# Interface mutations in a minibinder against a LysR family regulator

The target was a LysR family transcriptional regulator from the Terrabacteria group, possibly represented by a single domain. Its site combined a largely hydrophobic helical surface with neighbouring loops and charged residues.

Target sequence: MAPDLRAIPRRELVTLLAYAEAGSHKAAAHRLGISESACRQRISQLMRRVGSRNAAQAVWRLRQHLEAEPQLV

Starting minibinder, 93 residues: MSSRERLRRAFRALRRIFQNNPGDRREIRLNLLIFMLALAEINDDDDDDDDDGGREIFRAGRRITRAFQRYLNSDDPDDREEIYRLIRAFERL

Predicted complex (target, then binder):
């Protein structure tokens, strides 16, 4: 199943980017004003949608769609 | 595959795009994002371990991240040289 960026909720993408920038779930959650468990859940849901086992793989899978839609990067 | 191996693969991809296409800012940003996420996984896996290697790797990777972020916002040759220095340091870990 190929991931579709339009099918992925924006809050999940925003949370993933915050996690990358912050370096931990705790720090990302603080920046976003949500609980650490909510942060982990959003990233887990994103990983399930793209069929990845980890967050880095999720972006790698999304990269092919980002290349097809370069204005979203 | 271990989190350290995933980080090293992400590092090699980022290094490759930077060395081959330093002006391709979109590709560098995408590969940097992948590296940053692999790096965050290292940090999250190190919560109750006395493994100084994991902490050293995380700190070195964060220096690389910040150097790339500066590079992406400038055309300063010093920013490129700093990235090369940090790449060499990371390769020794």
């Amino acid at each position: 199943m190929a991931p579709d960026l339009r099918a992925i909720p924006r809050r999940e993408l925003v949370t993933l980017l915050a996690y990358a920038e912050a370096g931990s779930h705790k720090a990302a959650a603080h920046r976003l004003g949500i609980s650490e468990s909510a942060c982990r859940q959003r990233i887990s849901q994103l990983m399930r949608r793209v069929g990845s086992r980890n967050a880095a793989q999720a972006v790698w899978r999304l990269r092919q769609h980002l290349e097809a839609e370069p204005q979203l990067v | 595959m271990s989190s350290r191996e995933r980080l090293r693969r992400a590092f090699r991809a980022l290094r490759r795009i930077f060395q081959n296409n330093p002006g391709d800012r979109r590709e560098i940003r995408l590969n940097l994002l992948i590296f940053m996420l692999a790096l965050a996984e290292i940090n999250d896996d190190d919560d109750d371990d006395d493994d100084d290697g994991g902490r050293e790797i995380f700190r070195a990777g964060r220096r690389i991240t910040r150097a790339f972020q500066r590079y992406l916002n400038s055309d300063d040759p010093d920013d490129r040289e700093e990235i090369y220095r940090l790449i060499r340091a990371f390769e020794r870990l």

None of these binders was made or assayed, so all structures and outcomes are predictions.

In the starting design, Leu30, Leu33, Ile34, Met36 and Leu37 of binder helix 2 covered a patch that included the target's Ala20, Val59 and Trp60. From helix 3, Arg62 and Gln69 formed hydrogen bonds with target Glu21.

## Helix 2 and the surface around target Val59

The first variant carried methionine in place of Leu30 and glutamate in place of Arg62, and it ranked far worse than the starting design. Met30 kept target Leu66 but exchanged Val73 for Arg63, while Glu62 lost the hydrogen bond to the backbone of target Glu21. The cost could not be divided between the two mutations.

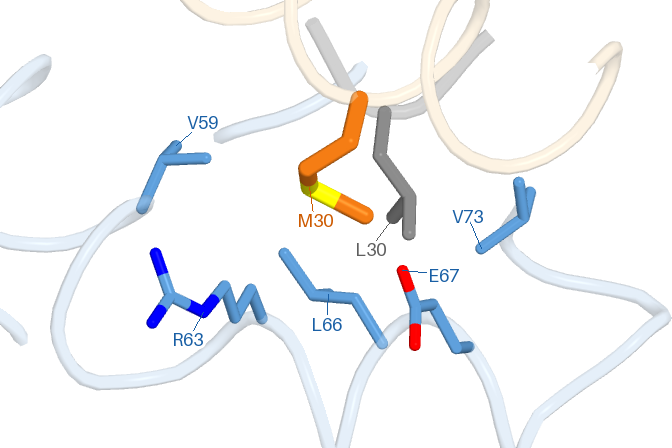
Methionine (orange, new) in place of Leu30 (gray, old), with target Val59, Arg63, Leu66, Glu67 and Val73 in blue. In every panel, a dashed line is a polar contact in that particular model; the text counts only contacts that most of the models share.

Leucine in place of Ile34 gave a poorer predicted binder. Leu34 still lay against target Val59 and Trp60 and also reached Ala56. Elsewhere, however, binder Arg6, Glu27 and Leu30 parted from target Asn54, Arg63 and Leu66, respectively, suggesting that the different branching shifted how the binder sat.

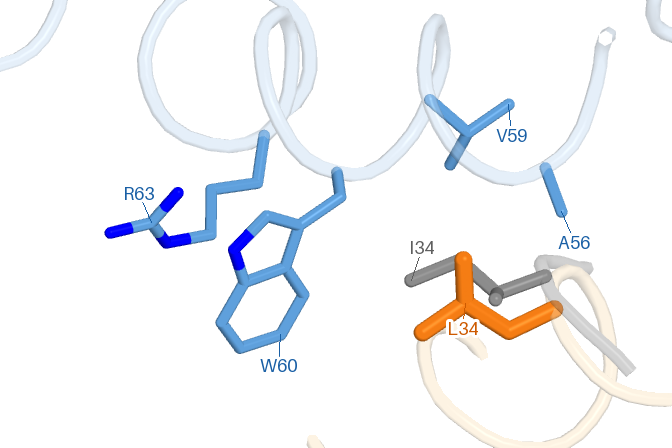
Leucine in place of Ile34, beside target Ala56, Val59, Trp60 and Arg63.

## Helix 3 and the polar margins

With tryptophan in place of Arg62, the design ranked far worse. The ring only grazed target Ala20 and Glu21, and the hydrogen bonds to Glu21 from binder positions 62 and 69 disappeared. A new contact between Arg26 and target Glu67 did not compensate. Arginine's long, flexible donor side chain probably reached the backbone where a rigid indole could not.

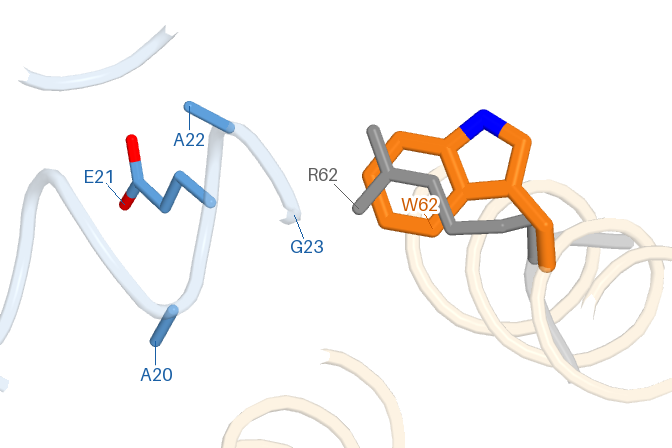
Tryptophan in place of Arg62, near target Ala20, Glu21, Ala22 and Gly23.

Tyrosine in place of Phe58, also on helix 3, ranked worse. Phenylalanine had brushed target Gly23, and tyrosine added only a marginal contact with Ala22. So small a difference did not explain the decline.

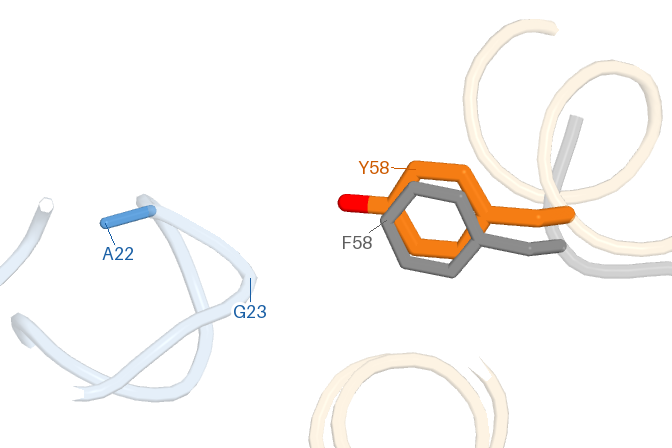
Tyrosine in place of Phe58, with target Ala22 and Gly23.

Aspartate in place of Glu27, on helix 2, left the ranking essentially unchanged. The shorter acid gave up the salt bridge to target Arg63 and stayed near the like charge of Glu67. That bridge therefore seemed to contribute little in the starting design.

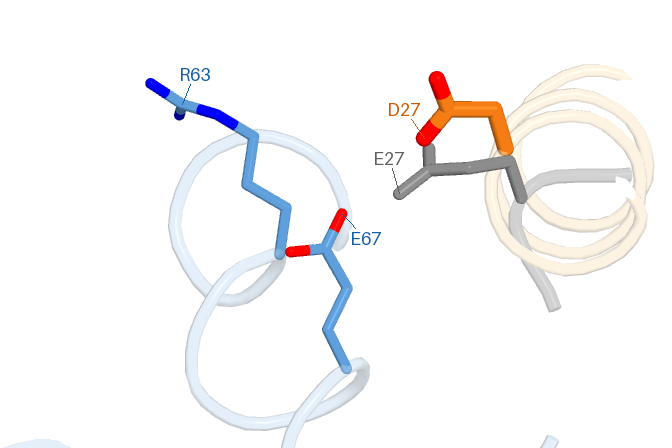
Aspartate in place of Glu27, with target Arg63 and Glu67.

Combining valine in place of Leu37 with methionine in place of Arg62 produced a poorer predicted binder. Val37 retained most of leucine's hydrophobic neighbours but no longer reached target Leu16, and Met62, unable to donate a side-chain hydrogen bond, found no stable partner. Binder Glu41 gained target Ala55, but Gln69 released target Glu21 and Leu30 left target Leu66 and Val73. Either mutation could have contributed.

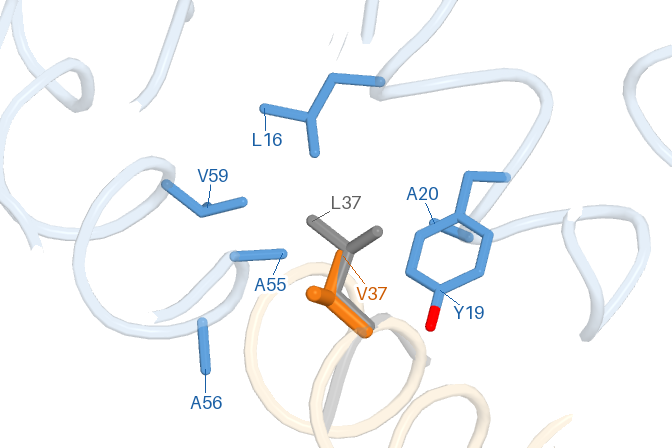
Valine in place of Leu37, among target Leu16, Tyr19, Ala20, Ala55, Ala56 and Val59.

A variant with tyrosine in place of Phe58 and glutamate in place of Arg62 ranked far worse. Tyr58 hardly met target Gly23, and neither Glu62 nor Gln69 bonded to target Glu21. Because tyrosine alone had cost less, the glutamate probably added to the damage, perhaps by replacing a donor with a negative charge near an acidic residue.

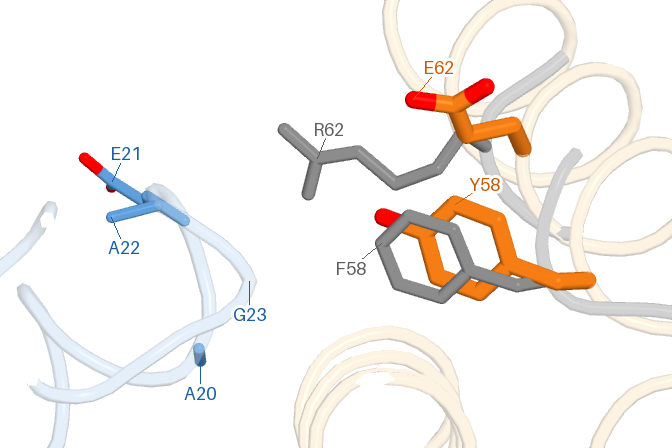
Glutamate in place of Arg62 and tyrosine in place of Phe58, near target Ala20 through Gly23.

## The hydrophobic face of helix 2

Phenylalanine in place of Leu30, together with leucine in place of Ile34, ranked better than the starting design and became the best design so far. Position 30 moved from target Leu66 and Val73 onto Val59, Trp60 and Arg63, while Leu34 again added Ala56. Binder Arg6 lost target Asn54 and Leu37 lost target Ala56, but Glu27 escaped the like charge of target Glu67. Since Leu34 alone had been unfavourable, the gain probably came from the aromatic ring or its fit alongside that leucine.

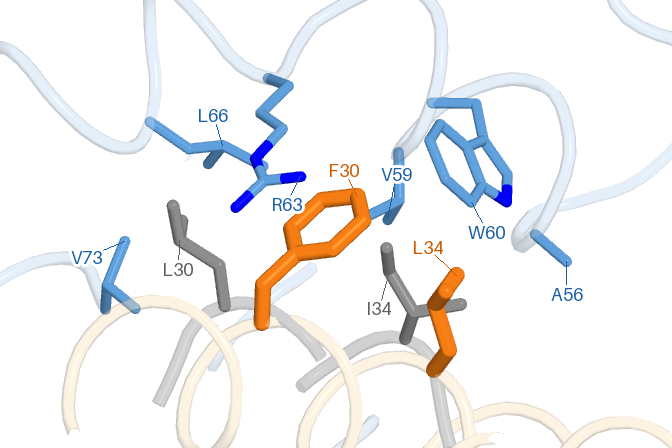
Phenylalanine in place of Leu30 and leucine in place of Ile34, with target Ala56, Val59, Trp60, Arg63, Leu66 and Val73.

On this background, valine in place of Leu37 made a better predicted binder and was carried forward with Phe30 and Leu34. The smaller residue gave up target Leu16 and Tyr19, kept Ala20, Ala55 and Val59, and gained Ala56. It may have let the helix settle closer, because binder Ala40 gained a backbone hydrogen bond to target Tyr19, Leu33 reached target Leu66, and Arg6 returned to target Asn54. Its earlier poor showing may thus have reflected the accompanying Met62 or the different background.

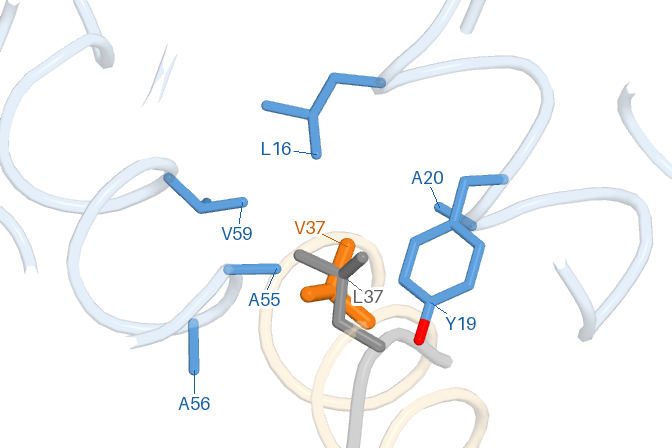
Valine in place of Leu37, with target Leu16, Tyr19, Ala20, Ala55, Ala56 and Val59.

## Helix 2 from target Arg63 to Tyr19

With asparagine in place of both Glu27 and Glu41, the variant ranked worse than the best design so far. The salt bridge from position 27 to target Arg63 became a hydrogen bond. Asn41 kept its backbone bond to target Tyr19 but lost glutamate's packing and hydrogen bonding with Ala55. The earlier tolerance of Asp27 pointed tentatively to position 41, although neither mutation was isolated.

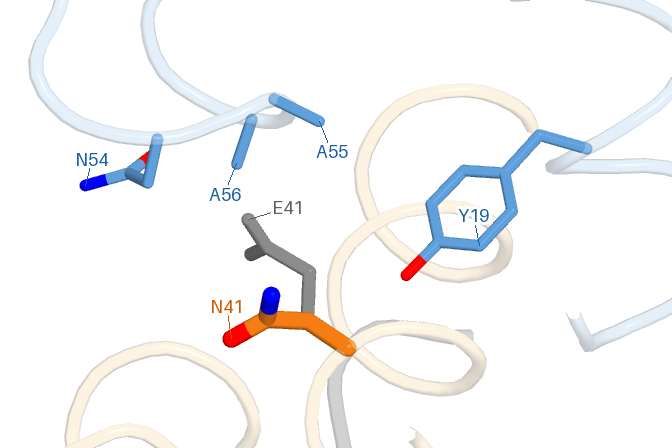
Asparagine in place of Glu41, near target Tyr19, Asn54, Ala55 and Ala56.

Threonine in place of Val37 and aspartate in place of Glu41 together ranked about the same and were not retained. Threonine, similar to valine in shape, traded target Ala20 for Tyr19. Asp41 left target Ala55 but gained hydrogen bonds to Tyr19 and the Ala56 backbone, while binder Asp44 formed a salt bridge with target Arg40. Gains and losses may have balanced.

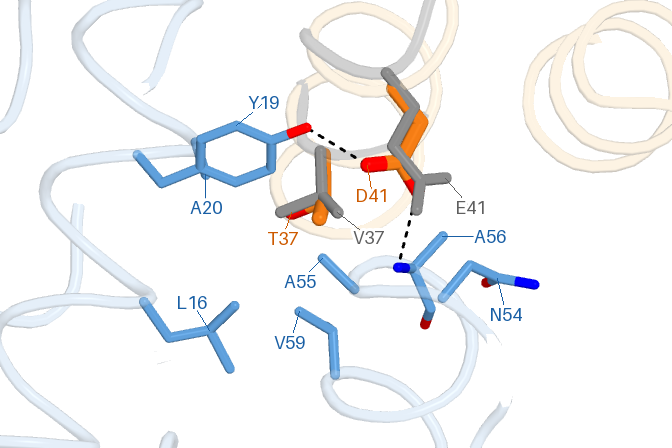
Threonine in place of Val37 and aspartate in place of Glu41, with target Tyr19, Ala20, Ala55, Ala56 and Val59.

Valine in place of Leu33 with asparagine in place of Leu34 yielded a far poorer predicted binder. The leucines had covered target Leu17, Val59, Trp60 and Leu66, whereas the variant could not be placed reliably on the target. Shortening one side chain and making the other polar plausibly undermined the hydrophobic centre.

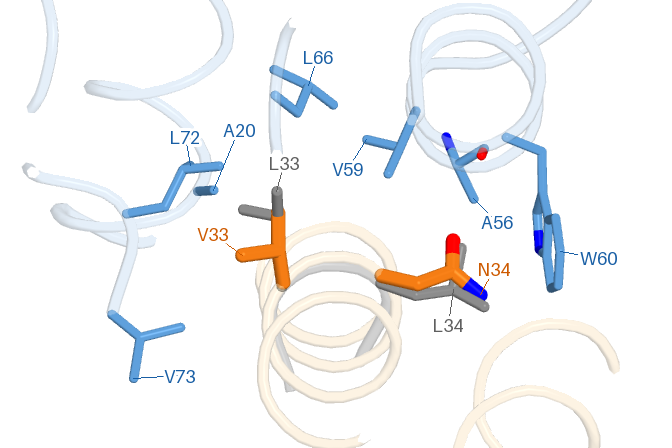
Valine in place of Leu33 and asparagine in place of Leu34, with target residues including Val59, Trp60 and Leu66.

The variant bearing glutamine in place of Arg26 and methionine in place of Leu33 ranked worse. Gln26 avoided the like charge of target Arg63 but forfeited a salt bridge with Glu67. Met33 held target Val59 while losing Leu17 and Leu66. Either the missing charge pair or the reduced packing could have been responsible.

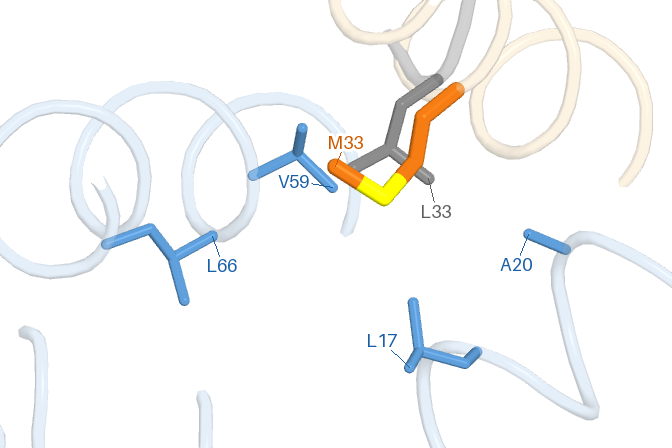
Methionine in place of Leu33, among target Leu17, Ala20, Val59 and Leu66.

Introducing tyrosine in place of Met36 and lysine in place of Val37 made the design rank far worse. Met36 had rested on target Ala20 and Glu21, and Val37 among the target's alanines and Val59. No dependable arrangement of the new complex emerged. Burying lysine's charge was a plausible cause, though tyrosine's bulk could also have mattered.

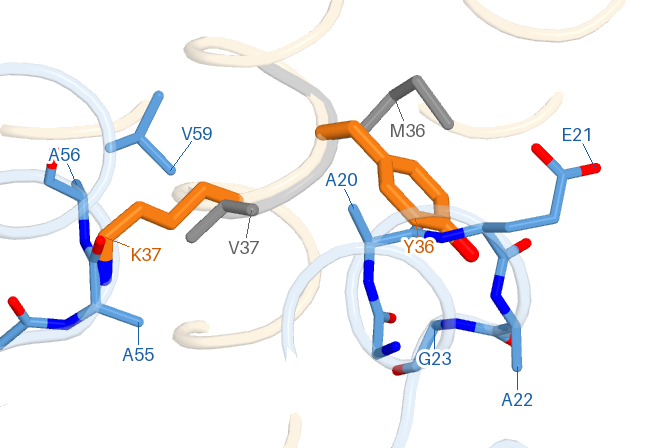
Lysine in place of Val37 and tyrosine in place of Met36, overlaid on the earlier design's pose near target Tyr19, Ala20, Glu21, Ala55 and Val59.

## Around the target loop at Gly23

Arginine in place of Glu41, paired with tyrosine in place of Phe58, was a poorer predicted binder. Arg41 lost target Ala55 and merely skimmed Tyr19, binder Ala40 lost its backbone bond to that tyrosine, and Arg6 left target Asn54. New hydrogen bonds from Tyr58 and Arg29 to the backbones of target Gly23 and Val73, respectively, apparently did not offset these losses.

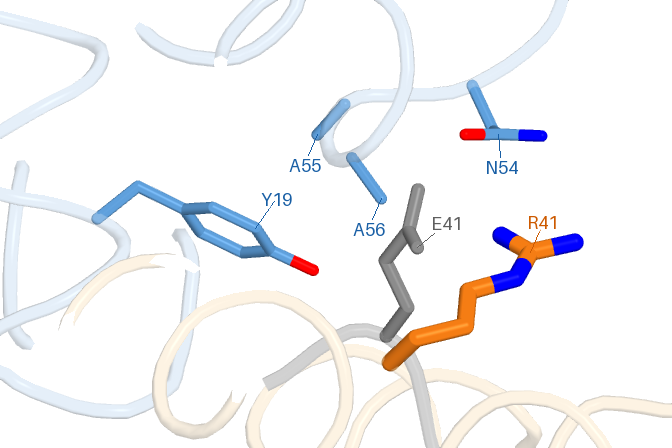
Arginine in place of Glu41, beside target Tyr19, Asn54, Ala55 and Ala56.

Glutamate in place of Asp44, on helix 2, made no appreciable difference to the ranking and was not adopted. The longer acid preserved the hydrogen bonds to target Tyr19 and His25 and the contact with Ser24, and added packing against His25. In exchange, binder Ala40 lost its backbone bond to target Tyr19, and Glu41 its packing against target Ala55.

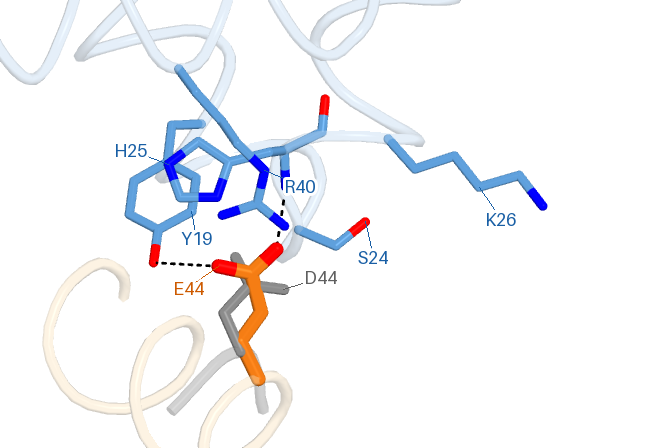
Glutamate in place of Asp44, with target Tyr19, Ser24, His25, Lys26 and Arg40.

## The interface as a whole

The best design overall carried phenylalanine in place of Leu30, leucine in place of Ile34 and valine in place of Leu37. It ranked better than the start, and its interface was predicted with confidence.

Final sequence: MSSRERLRRAFRALRRIFQNNPGDRREIRFNLLLFMVALAEINDDDDDDDDDGGREIFRAGRRITRAFQRYLNSDDPDDREEIYRLIRAFERL

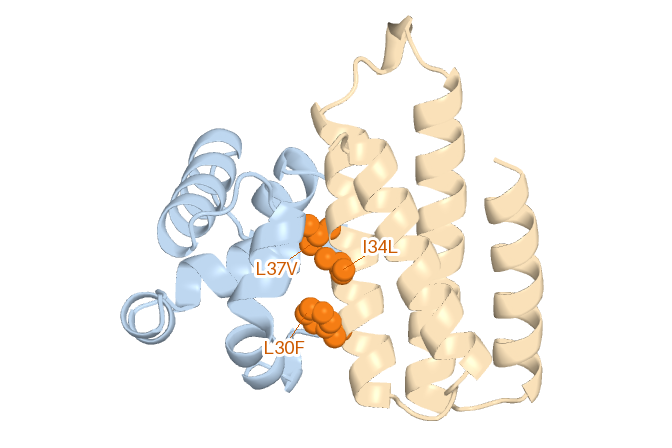
The whole final complex, with the target pale blue, the binder pale orange and the mutated side chains as orange spheres.

The predictions favoured a hydrophobic face on helix 2, centred on target Val59: aromatic Phe30 paired with Leu34, leucine at 33 and, in that setting, a small branched residue at 37. Around it, they favoured acids at binder positions 41 and 44 that could hydrogen-bond near target Tyr19, and Arg62 bonded to the target backbone while Gln69 engaged target Glu21. Either acid length was tolerated at binder positions 27 and 44.

Every variant that replaced Arg62 or introduced Tyr58 ranked lower, as did Leu34 without Phe30. On the less certain evidence of paired mutations, the predictions also argued against replacing Arg26 or Leu33, placing asparagine or arginine at 41, and bringing Asn34, Tyr36 or Lys37 into the binder's hydrophobic face.